Mutations in a minibinder against a Planctomycetota ATPase domain protein

The target is a histidine kinase/HSP90-like ATPase domain-containing protein from Planctomycetota.

Target sequence: MRREEDGSHLRLEFIAAHAVGRRARTELREFGSQRGMTDRALETLEFVAGELIDNAIDHGGGGGAREVSDAQEGAQVDTHLHVAPDHWVLTVADSGGELDRELQDRMGESDGSAFDPLGERGRGLFLLTTMVDAINVCAREGGRGVMFRVEKVHGAQD

Starting minibinder: QISFSPRYDPEEGVLFLTLRGAPPERSPETIREFVEEIVEAFPDGRVPESQIRAYAYFLRLLFGLSPEEERDVVELFERLQ

The two are predicted to dock like this:
């Protein structure tokens, strides 16, 4: 996992495997704690990061790989956390593309459980819309994946 | 309910889809409305082929769609152009 820290910014780039994604989620939470986020704000950050990272691994060309040895070659997740004094911003970008998405769709057709990113229909992203102040989404250049950006006010009202 | 605000970026040629508020109830009508708003947000009313799957994937995550329903959304994008 590649880690770059600059002031109130943390960037993690890692192989799309759930074992690494769990470590990345822990790193993001720890960084938020070091920047003075409250326990309630950290719970929200950790949940949101987990859902977005899991989606990136399951659907962004990672094929739901559990371990690094199972990871699709070239499949990566890029995360960026900014902890400002009164809000935080999390960006999660996958490296999926037309090829990776097509492969993932075929695998999902043959194994529906491997292609169910939310565990139960609608819970993950449904909950995010109630937990953050804004969700922004765009297609990445060339259609090779999706970038999610979430924002949440934090501070005294947590 | 959810506030859904697609905005076209002419420099990048993509949409920025902003969501705020409570999650929508999953219904075919709401899904169709989101698709129509995405299509209409492009200046020529046409979603670039390379981007359709990304927006269908986003809608799958938002509404908790099955892979089959996601493919139906892709087809809906194609029909509306």
């Amino acid at each position: 996992m590649r880690r770059e820290e600059d002031g109130s910014h943390l960037r993690l780039e890692f192989i799309a495997a759930h074992a690494v994604g769990r470590r990345a989620r822990t790193e993001l939470r720890e960084f938020g704690s070091q920047r003075g986020m409250t326990d309630r704000a950290l719970e929200t950050l950790e949940f949101v990061a987990g859902e977005l990272i899991d989606n990136a691994i399951d659907h962004g060309g990672g094929g739901g790989a559990r371990e690094v040895s199972d990871a699709q070659e070239g499949a990566q997740v890029d995360t960026h956390l900014h902890v400002a004094p009164d809000h935080w911003v999390l960006t999660v970008a996958d490296s999926g593309g037309e090829l990776d998405r097509e492969l993932q769709d075929r695998m999902g057709e043959s194994d529906g459980s491997a292609f169910d990113p939310l565990g139960e229909r609608g819970r993950g992203l449904f909950l995010l819309t109630t937990m953050v102040d804004a969700i922004n989404v765009c297609a990445r250049e060339g259609g090779r994946g999706v970038m999610f950006r979430v924002e949440k006010v934090h501070g005294a009202q947590d | 309910q959810i506030s859904f605000s697609p905005r076209y970026d002419p420099e990048e040629g993509v949409l920025f889809l902003t969501l705020r508020g409570a999650p929508p109830e999953r219904s075919p009508e709401t899904i169709r409305e989101f698709v129509e708003e995405i299509v209409e947000a492009f200046p020529d009313g046409r979603v670039p082929e390379s981007q359709i799957r990304a927006y269908a994937y986003f809608l799958r995550l938002l509404f908790g769609l099955s892979p089959e329903e996601e493919r139906d959304v892709v087809e809906l994008f194609e029909r509306l152009q």

Every structure and effect here is computed, with effects judged by comparing predicted interfaces, and none is measured.

Trial 1 changes binder leucine 65 to glutamine. Modelled in complex with the target, the variant seems no different as a binder from its parent, the best design so far. Neither side chain at this loop position holds a steady contact with the target. The binder settles a little differently and its Phe58 reaches target Phe148, to no evident benefit. The starting design remains the parent.

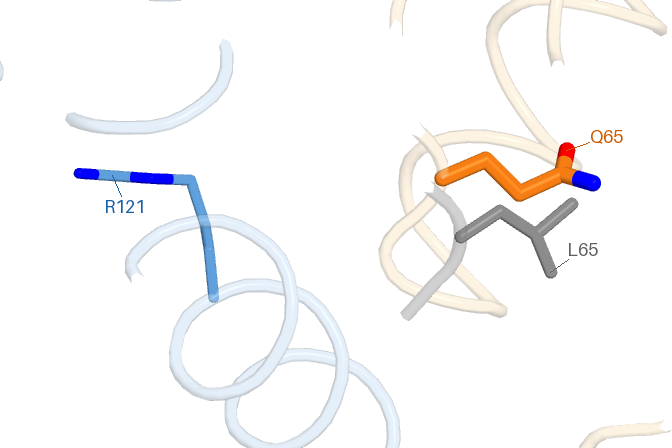
Leucine 65 to glutamine near target Arg121, with the old side chain in gray, the new one in orange and the target in blue. In every panel, a dashed line is a polar contact in that particular model; the description keeps to bonds found in a majority of the models.

Trial 2 changes arginine 20 to lysine and leucine 65 to phenylalanine. The pair leaves predicted binding about the same. Arg20, on the binder's second strand, hydrogen bonds to the backbone of target Asp133 and rests against Ala134, whereas lysine only grazes them. Phe65 just brushes target Asp116. The arginine's hydrogen bond appears dispensable, and neither mutation is kept.

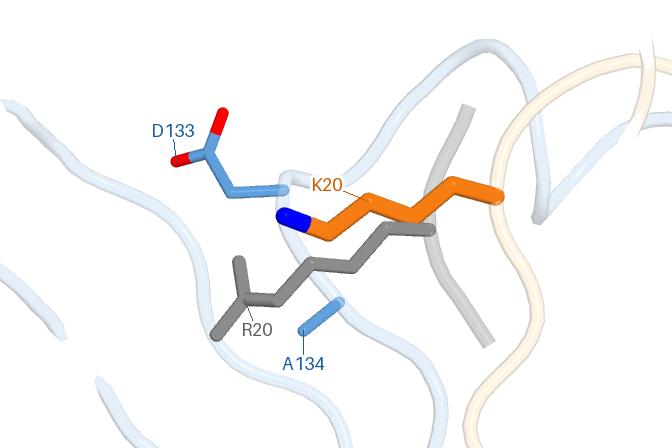
Arginine 20 to lysine, with target Asp133 and Ala134.

Trial 3 is isoleucine 2 to glutamine with leucine 15 to methionine: no real change in predicted binding. Loop position 2 has no lasting target contact with either residue, and methionine on the second strand skims target Val137 and Cys138 just as leucine does. The binder repositions, bringing its Phe58 against target Phe148 and its Arg60 against target Leu118, but the parent stays.

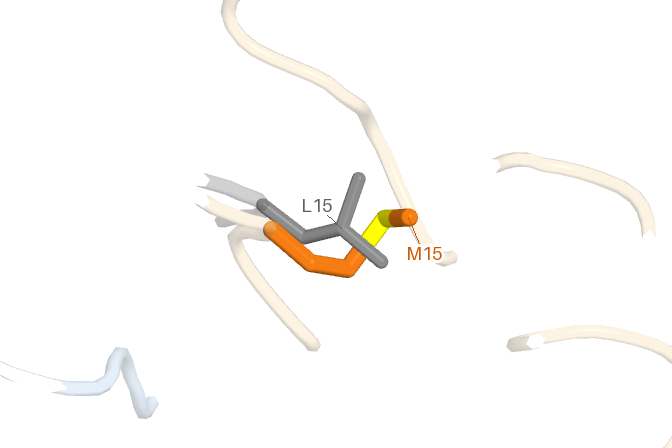
Leucine 15 to methionine, with no target residue near enough to be drawn.

Trial 4 changes tyrosine 57 to valine and phenylalanine 58 to tryptophan. As far as predicted binding goes, the pair is detrimental. In the parent, these neighbours on the second helix both meet the target, Tyr57 at His59 and Val146, and Phe58 at Val137. The variant cannot be placed on the target reliably, so its contacts are unknown. Valine may be too short or tryptophan too bulky, and both are dropped.

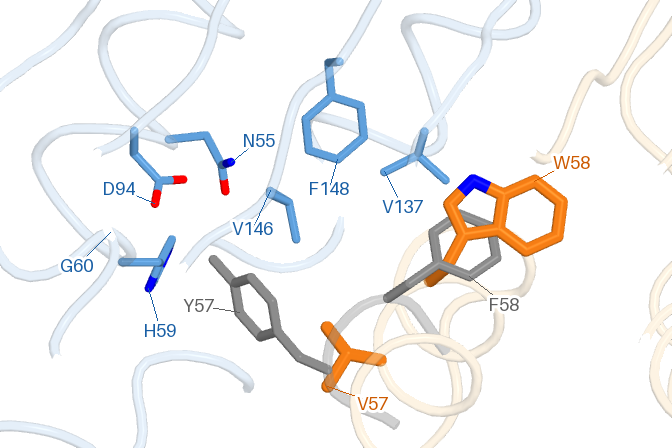
Tyrosine 57 to valine and phenylalanine 58 to tryptophan, with target Asn55, His59, Val137, Val146 and Phe148 among the residues drawn.

Trial 5 changes serine 5 to threonine. In the modelled complex, this variant appears to bind about as well as the parent. The position lies on the first strand, and neither small hydroxyl side chain engages the target. Binder Arg60 again picks up target Leu118 without an apparent gain, and the mutation is not kept.

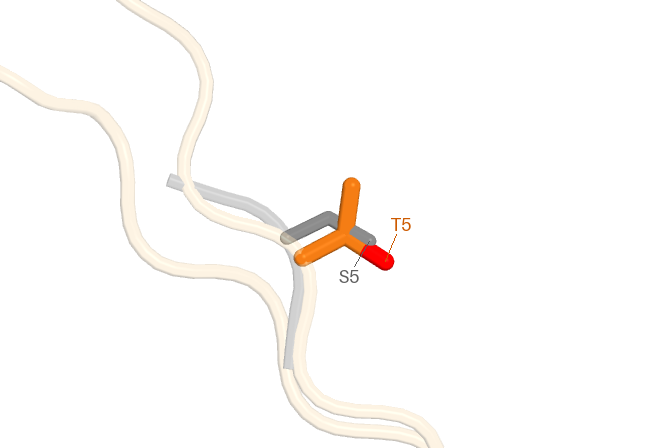
Serine 5 to threonine, with no target residue close enough to show.

In trial 6, phenylalanine 16 to histidine makes predicted binding stronger. Both rings lie against target Cys138 from the binder's second strand, so the contacts do not explain the gain. A smaller, more polar ring may suit a site next to target Asn136, since binder Leu17 pairs with the target's backbone along this same strand. The His16 variant becomes the parent.

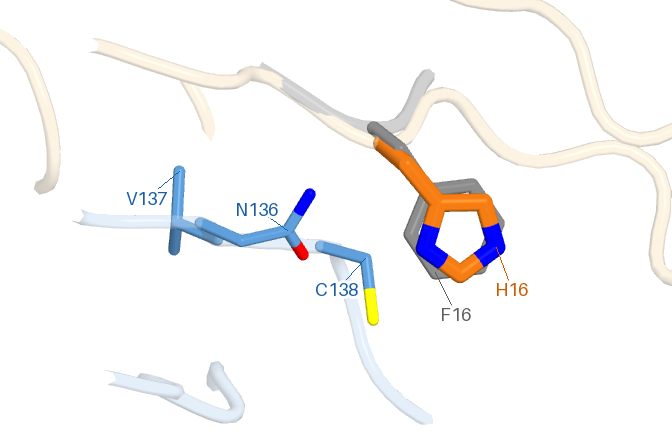
Phenylalanine 16 to histidine, with target Asn136, Val137 and Cys138.

Trial 7 is glycine 21 to leucine: a worse binder, by prediction. Gly21 sits in the loop after the second strand, in light contact with target Thr129 and Asp133. Leucine keeps only the faint touch on Thr129, so its bulk buys no packing. Glycine can adopt backbone angles that strain other residues, and this loop may need that freedom. Gly21 stays.

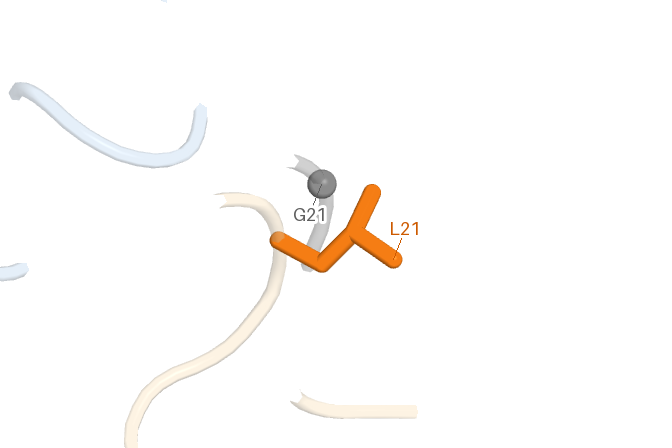
Leucine in place of glycine 21, with no target residue within drawing range.

Trial 8 changes leucine 17 to valine and serine 50 to proline. For modelled binding, the combination is beneficial. Val17 keeps the backbone hydrogen bond and side-chain packing that leucine has with target Val137, and its branched shape generally suits a strand. On the second helix, Ser50 only skirts target Gly142 and Gly143, whereas proline sits against Gly143. Binder His16 also gains contact with target Asn136, while binder Tyr55 loses its packing with target Ala139. The credit cannot be divided, and both mutations pass into the new parent.

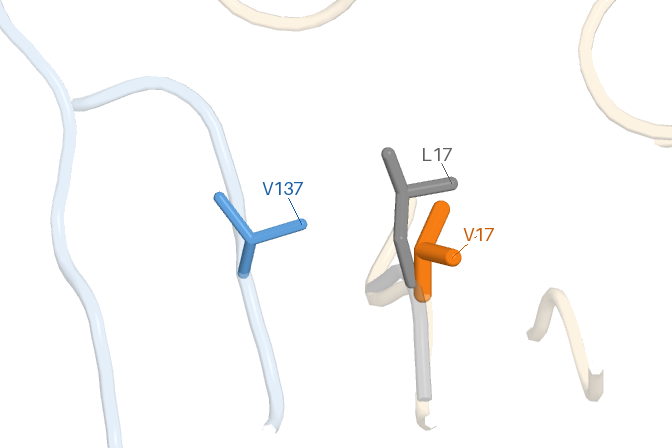
Leucine 17 to valine, with target Val137.

Trial 9 changes tyrosine 57 to phenylalanine. Modelled with the target, the variant is seemingly a weaker binder. Tyr57 lies against target His59 and Val146, and phenylalanine retains only His59. The residues differ by just a hydroxyl, which suggests that the polar tip helps seat the ring in this partly polar site. The parent keeps Tyr57.

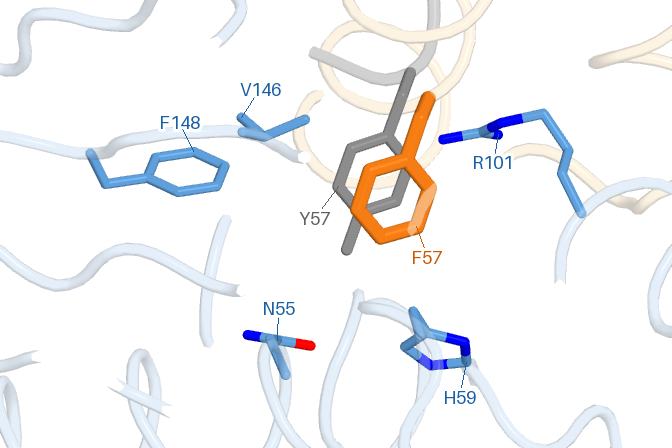
Tyrosine 57 to phenylalanine, with target Asn55, His59, Arg101, Val146 and Phe148.

In trial 10, proline 24 to glutamine together with alanine 54 to leucine weakens predicted binding. Loop position 24 is clear of the target either way. On the second helix, Leu54 keeps alanine's contact with target Ala139 and adds Val146, and binder Leu19 gains target Thr129. However, binder Pro50, Tyr57 and Leu61 lose target Gly143, Val146 and Phe148, respectively. The larger side chain plausibly props the helix away from the surface, though removing the proline may matter too. Neither mutation is kept.

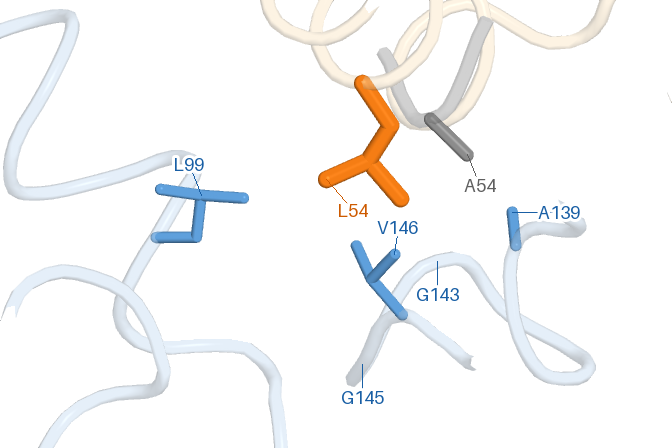
Alanine 54 to leucine, with target Leu99, Ala139, Gly143, Gly145 and Val146.

Trial 11 is leucine 19 to lysine with arginine 20 to glutamate: a poorer binder in the model. Leu19 makes a backbone hydrogen bond with target Ile135, but lysine loses it and only brushes Thr129. Glu20 gives up the contact with target Ala134. The binder moves, and its Val17 no longer nestles against target Val137. The strand pairing seems to loosen, perhaps because lysine replaces a hydrophobic side chain or because glutamate is repelled by target Asp133. The parent stays.

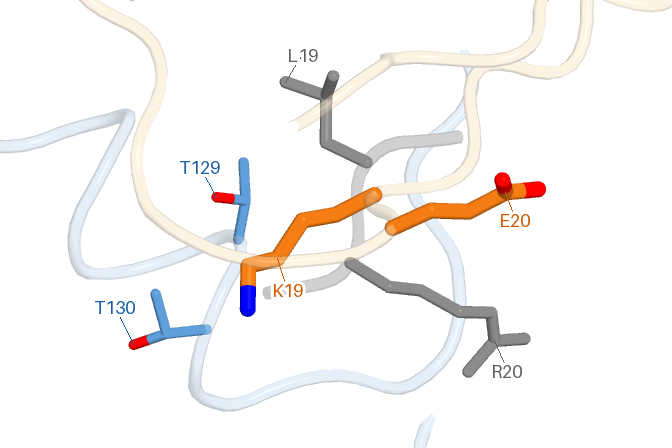
Leucine 19 to lysine and arginine 20 to glutamate, with the old binder overlaid on the new placement beside target Thr129 and Thr130.

Trial 12 changes phenylalanine 58 to tyrosine and leucine 62 to alanine. Where predicted binding is concerned, the pair is strongly detrimental. Phe58 touches target Val137 and Phe148, while tyrosine keeps only Val137. Leu62, a helical turn away, lightly contacts target Leu125, Phe126 and Thr129, whereas alanine meets Phe126 in a displaced binder. Putting a hydroxyl into a hydrophobic patch and removing nearby bulk could each be costly. Both mutations are discarded.

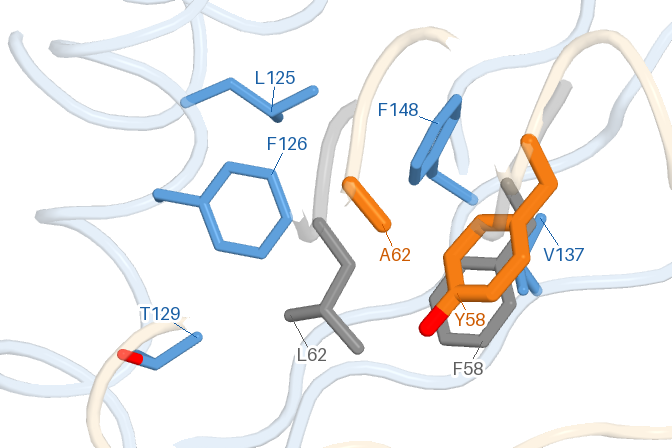
Phenylalanine 58 to tyrosine and leucine 62 to alanine, with target Leu125, Phe126, Thr129, Val137 and Phe148.

Trial 13 changes tyrosine 57 to arginine. In complex with the target, this variant is modelled as a weaker binder. Arginine keeps the tyrosine's contacts with target His59 and Val146. It also hydrogen bonds to the Asn55 side chain and the backbones of Asn55 and His59, and forms a salt bridge with Asp94. These added bonds do not account for the result, and may fail to repay the cost of burying a flexible, charged group. With phenylalanine also falling short, the site seems to prefer a ring with a polar tip, and Tyr57 stays.

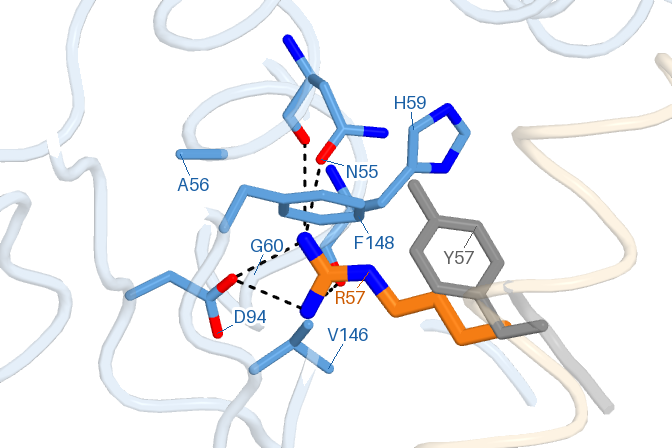
Tyrosine 57 to arginine, with target Asn55, His59, Asp94 and Val146 among the residues drawn.

In trial 14, glutamine 51 to glycine plus leucine 62 to phenylalanine lowers predicted affinity. Both sit on the second helix. Gln51 rests against target Ala139, a contact that glycine loses. Phe62 presses on target Thr129 in place of leucine's light contacts with Leu125, Phe126 and Thr129. Glycine may also destabilize the helix, or the ring may fit poorly, and the trial cannot separate these effects. Neither mutation is kept.

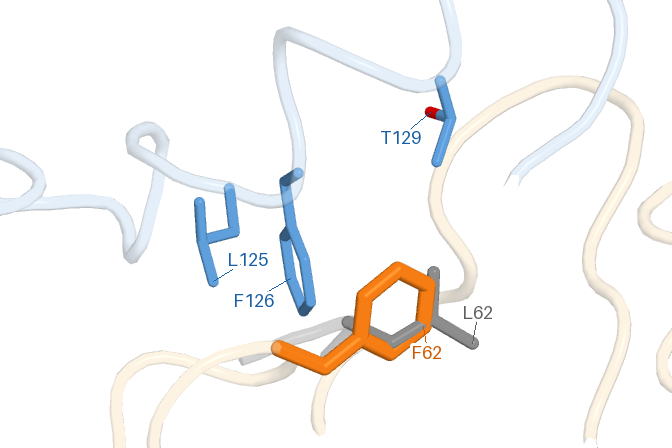
Leucine 62 to phenylalanine, with target Leu125, Phe126 and Thr129.

Trial 15 is proline 50 to lysine: essentially no change in computed binding. Proline sits against target Gly143, while lysine only grazes Gly142 and Gly143. Meanwhile, binder Tyr55 regains contact with target Ala139 and hydrogen bonds to its backbone. The changes may offset each other, and proline does not appear essential here. The parent keeps Pro50.

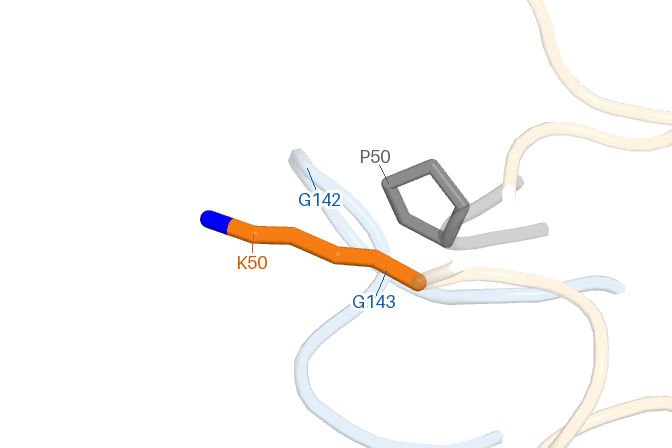
Proline 50 to lysine, with target Gly142 and Gly143.

Trial 16 changes tyrosine 55 to phenylalanine. For predicted binding to the target, the mutation is highly beneficial. Tyr55, on the binder's second helix, makes only glancing contact with target Cys138 and Ala139, whereas phenylalanine settles against Val137. Without a hydroxyl that needs water or a bonding partner, the ring can probably tuck onto this hydrophobic side chain. The gain comes even though binder Phe58 loses target Phe148. The Phe55 variant becomes the parent.

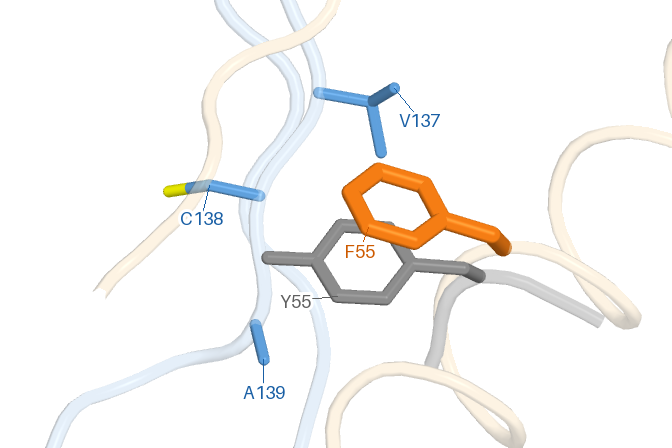
Tyrosine 55 to phenylalanine, with target Val137, Cys138 and Ala139.

Trial 17 changes leucine 61 to glutamate and leucine 65 to phenylalanine. Modelled on the target, the variant looks a much weaker binder. Leu61, on the second helix, fits among target Asn55, His59, Leu125 and Phe148, and glutamate retains only Leu125. Binder Phe58 regains target Phe148, but binder Val17 loses its packing with target Val137. Position 65 stays free of steady contact and accepted phenylalanine in trial 2, so the likelier cause is a charge placed in a largely hydrophobic pocket. The parent is unchanged.

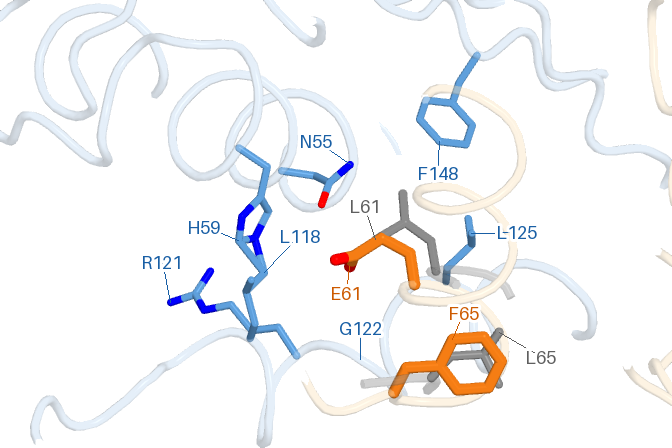
Leucine 61 to glutamate and leucine 65 to phenylalanine, with target Asn55, His59, Leu125 and Phe148 among the residues drawn.

In trial 18, proline 10 to glutamate with histidine 16 to tyrosine makes predicted binding much weaker. Loop position 10 stays off the target. In this parent, His16 hydrogen bonds to target Asn136 and lies against Asn136 and Cys138, while tyrosine keeps only Cys138. Binder Arg20 gains a hydrogen bond to the target's Asp133 backbone and Phe58 reaches target Phe148, but binder Tyr57 and Leu61 lose target Phe148 and Asn55, respectively. A preference for the compact, polar histidine would fit trial 6 as well, although the lost proline may contribute. Both mutations are dropped.

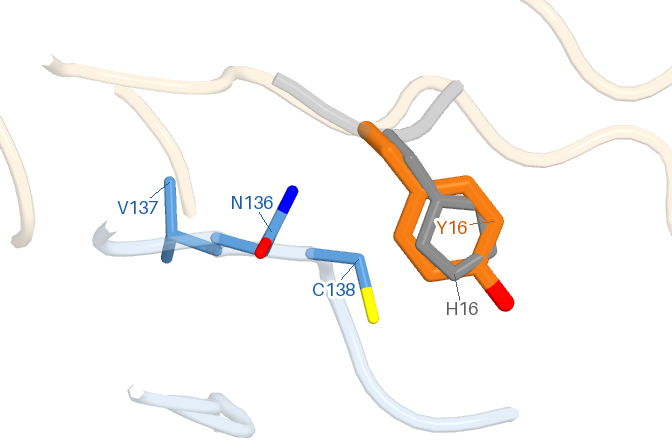
Histidine 16 to tyrosine, with target Asn136, Val137 and Cys138.

Trial 19 is valine 14 to alanine with leucine 61 to glutamine: a far worse binder, as computed. On the second strand, Val14 contacts target Cys138, while alanine meets Arg140. Gln61 touches target Leu125 and makes a backbone hydrogen bond with it, but loses Asn55, His59 and Phe148. The binder slides, so that its Gly13, Gln51 and Phe55 gain target Glu141, Arg140 and Ala139, respectively. Binder Val17 and Phe55 both come off target Val137, and binder Ala54 leaves Ala139. As with glutamate, a polar residue at 61 seems unable to anchor the helix, though Ala14 may share the blame. The parent stays.

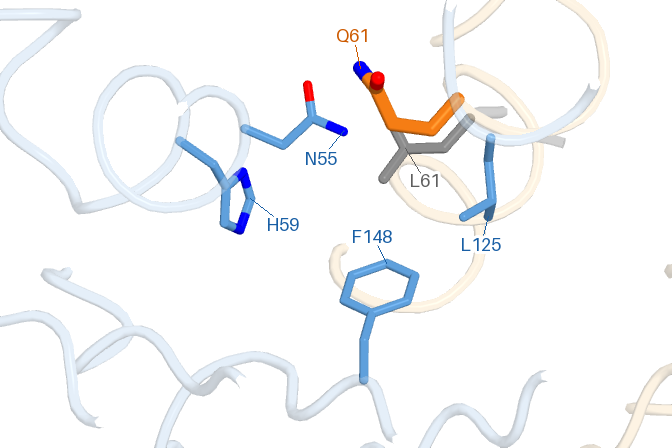
Leucine 61 to glutamine, with target Asn55, His59, Leu125 and Phe148.

The best design overall is the variant from trial 16, carrying phenylalanine 16 to histidine, leucine 17 to valine, serine 50 to proline and tyrosine 55 to phenylalanine. It is predicted to bind far better than the starting design, and its interface is modelled with confidence.

Final minibinder: QISFSPRYDPEEGVLHVTLRGAPPERSPETIREFVEEIVEAFPDGRVPEPQIRAFAYFLRLLFGLSPEEERDVVELFERLQ

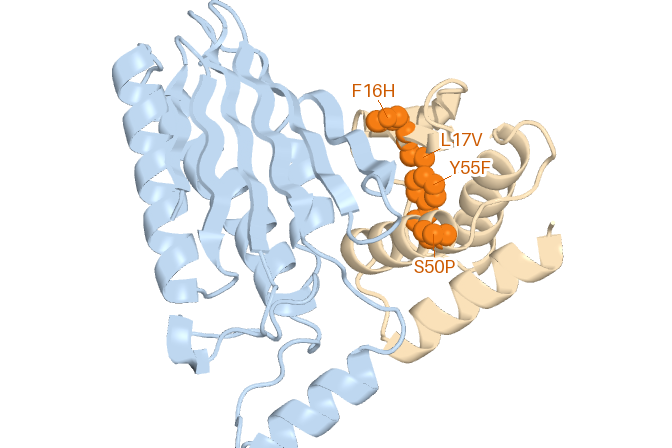
The whole final complex, with the target in pale blue, the binder in pale orange and the side chains that differ from the start as orange spheres.

The predictions favor a binder that pairs a strand with the target and lays a helix alongside. On the strand, binder Val17 and Leu19 make backbone hydrogen bonds with target Val137 and Ile135, while His16 and Thr18 hydrogen bond to target Asn136. Histidine is preferred to larger rings at 16, lysine can replace arginine at 20, and glycine is preferred to leucine at 21.

On the helix, the predictions favor hydrophobic side chains at Phe55, Phe58, Leu61 and Leu62, which together cover target Val137, Leu125 and Phe148, and a small residue at 54 against target Ala139. Hydroxyls matter by location: position 55 does better without one, while 57 prefers tyrosine, which in the final model hydrogen bonds to the target's Asn55 backbone and lies against His59, Arg101, Val146 and Phe148. Binder Arg53 adds a salt bridge with target Glu98, and Pro23 contacts target Phe126 and Thr129, though neither is tested by mutation.

Phenylalanine and arginine at 57 are each disfavored on their own. Paired mutations also argue, less directly, against polar or charged residues at 61, lysine at 19 with glutamate at 20, bulk at 54, and tyrosine or tryptophan at 58. The substitutions tried at 2, 5, 15 and 65 offer no predicted gain, and extra polar contacts are not expected to help when they cost the fit of the strand and helix.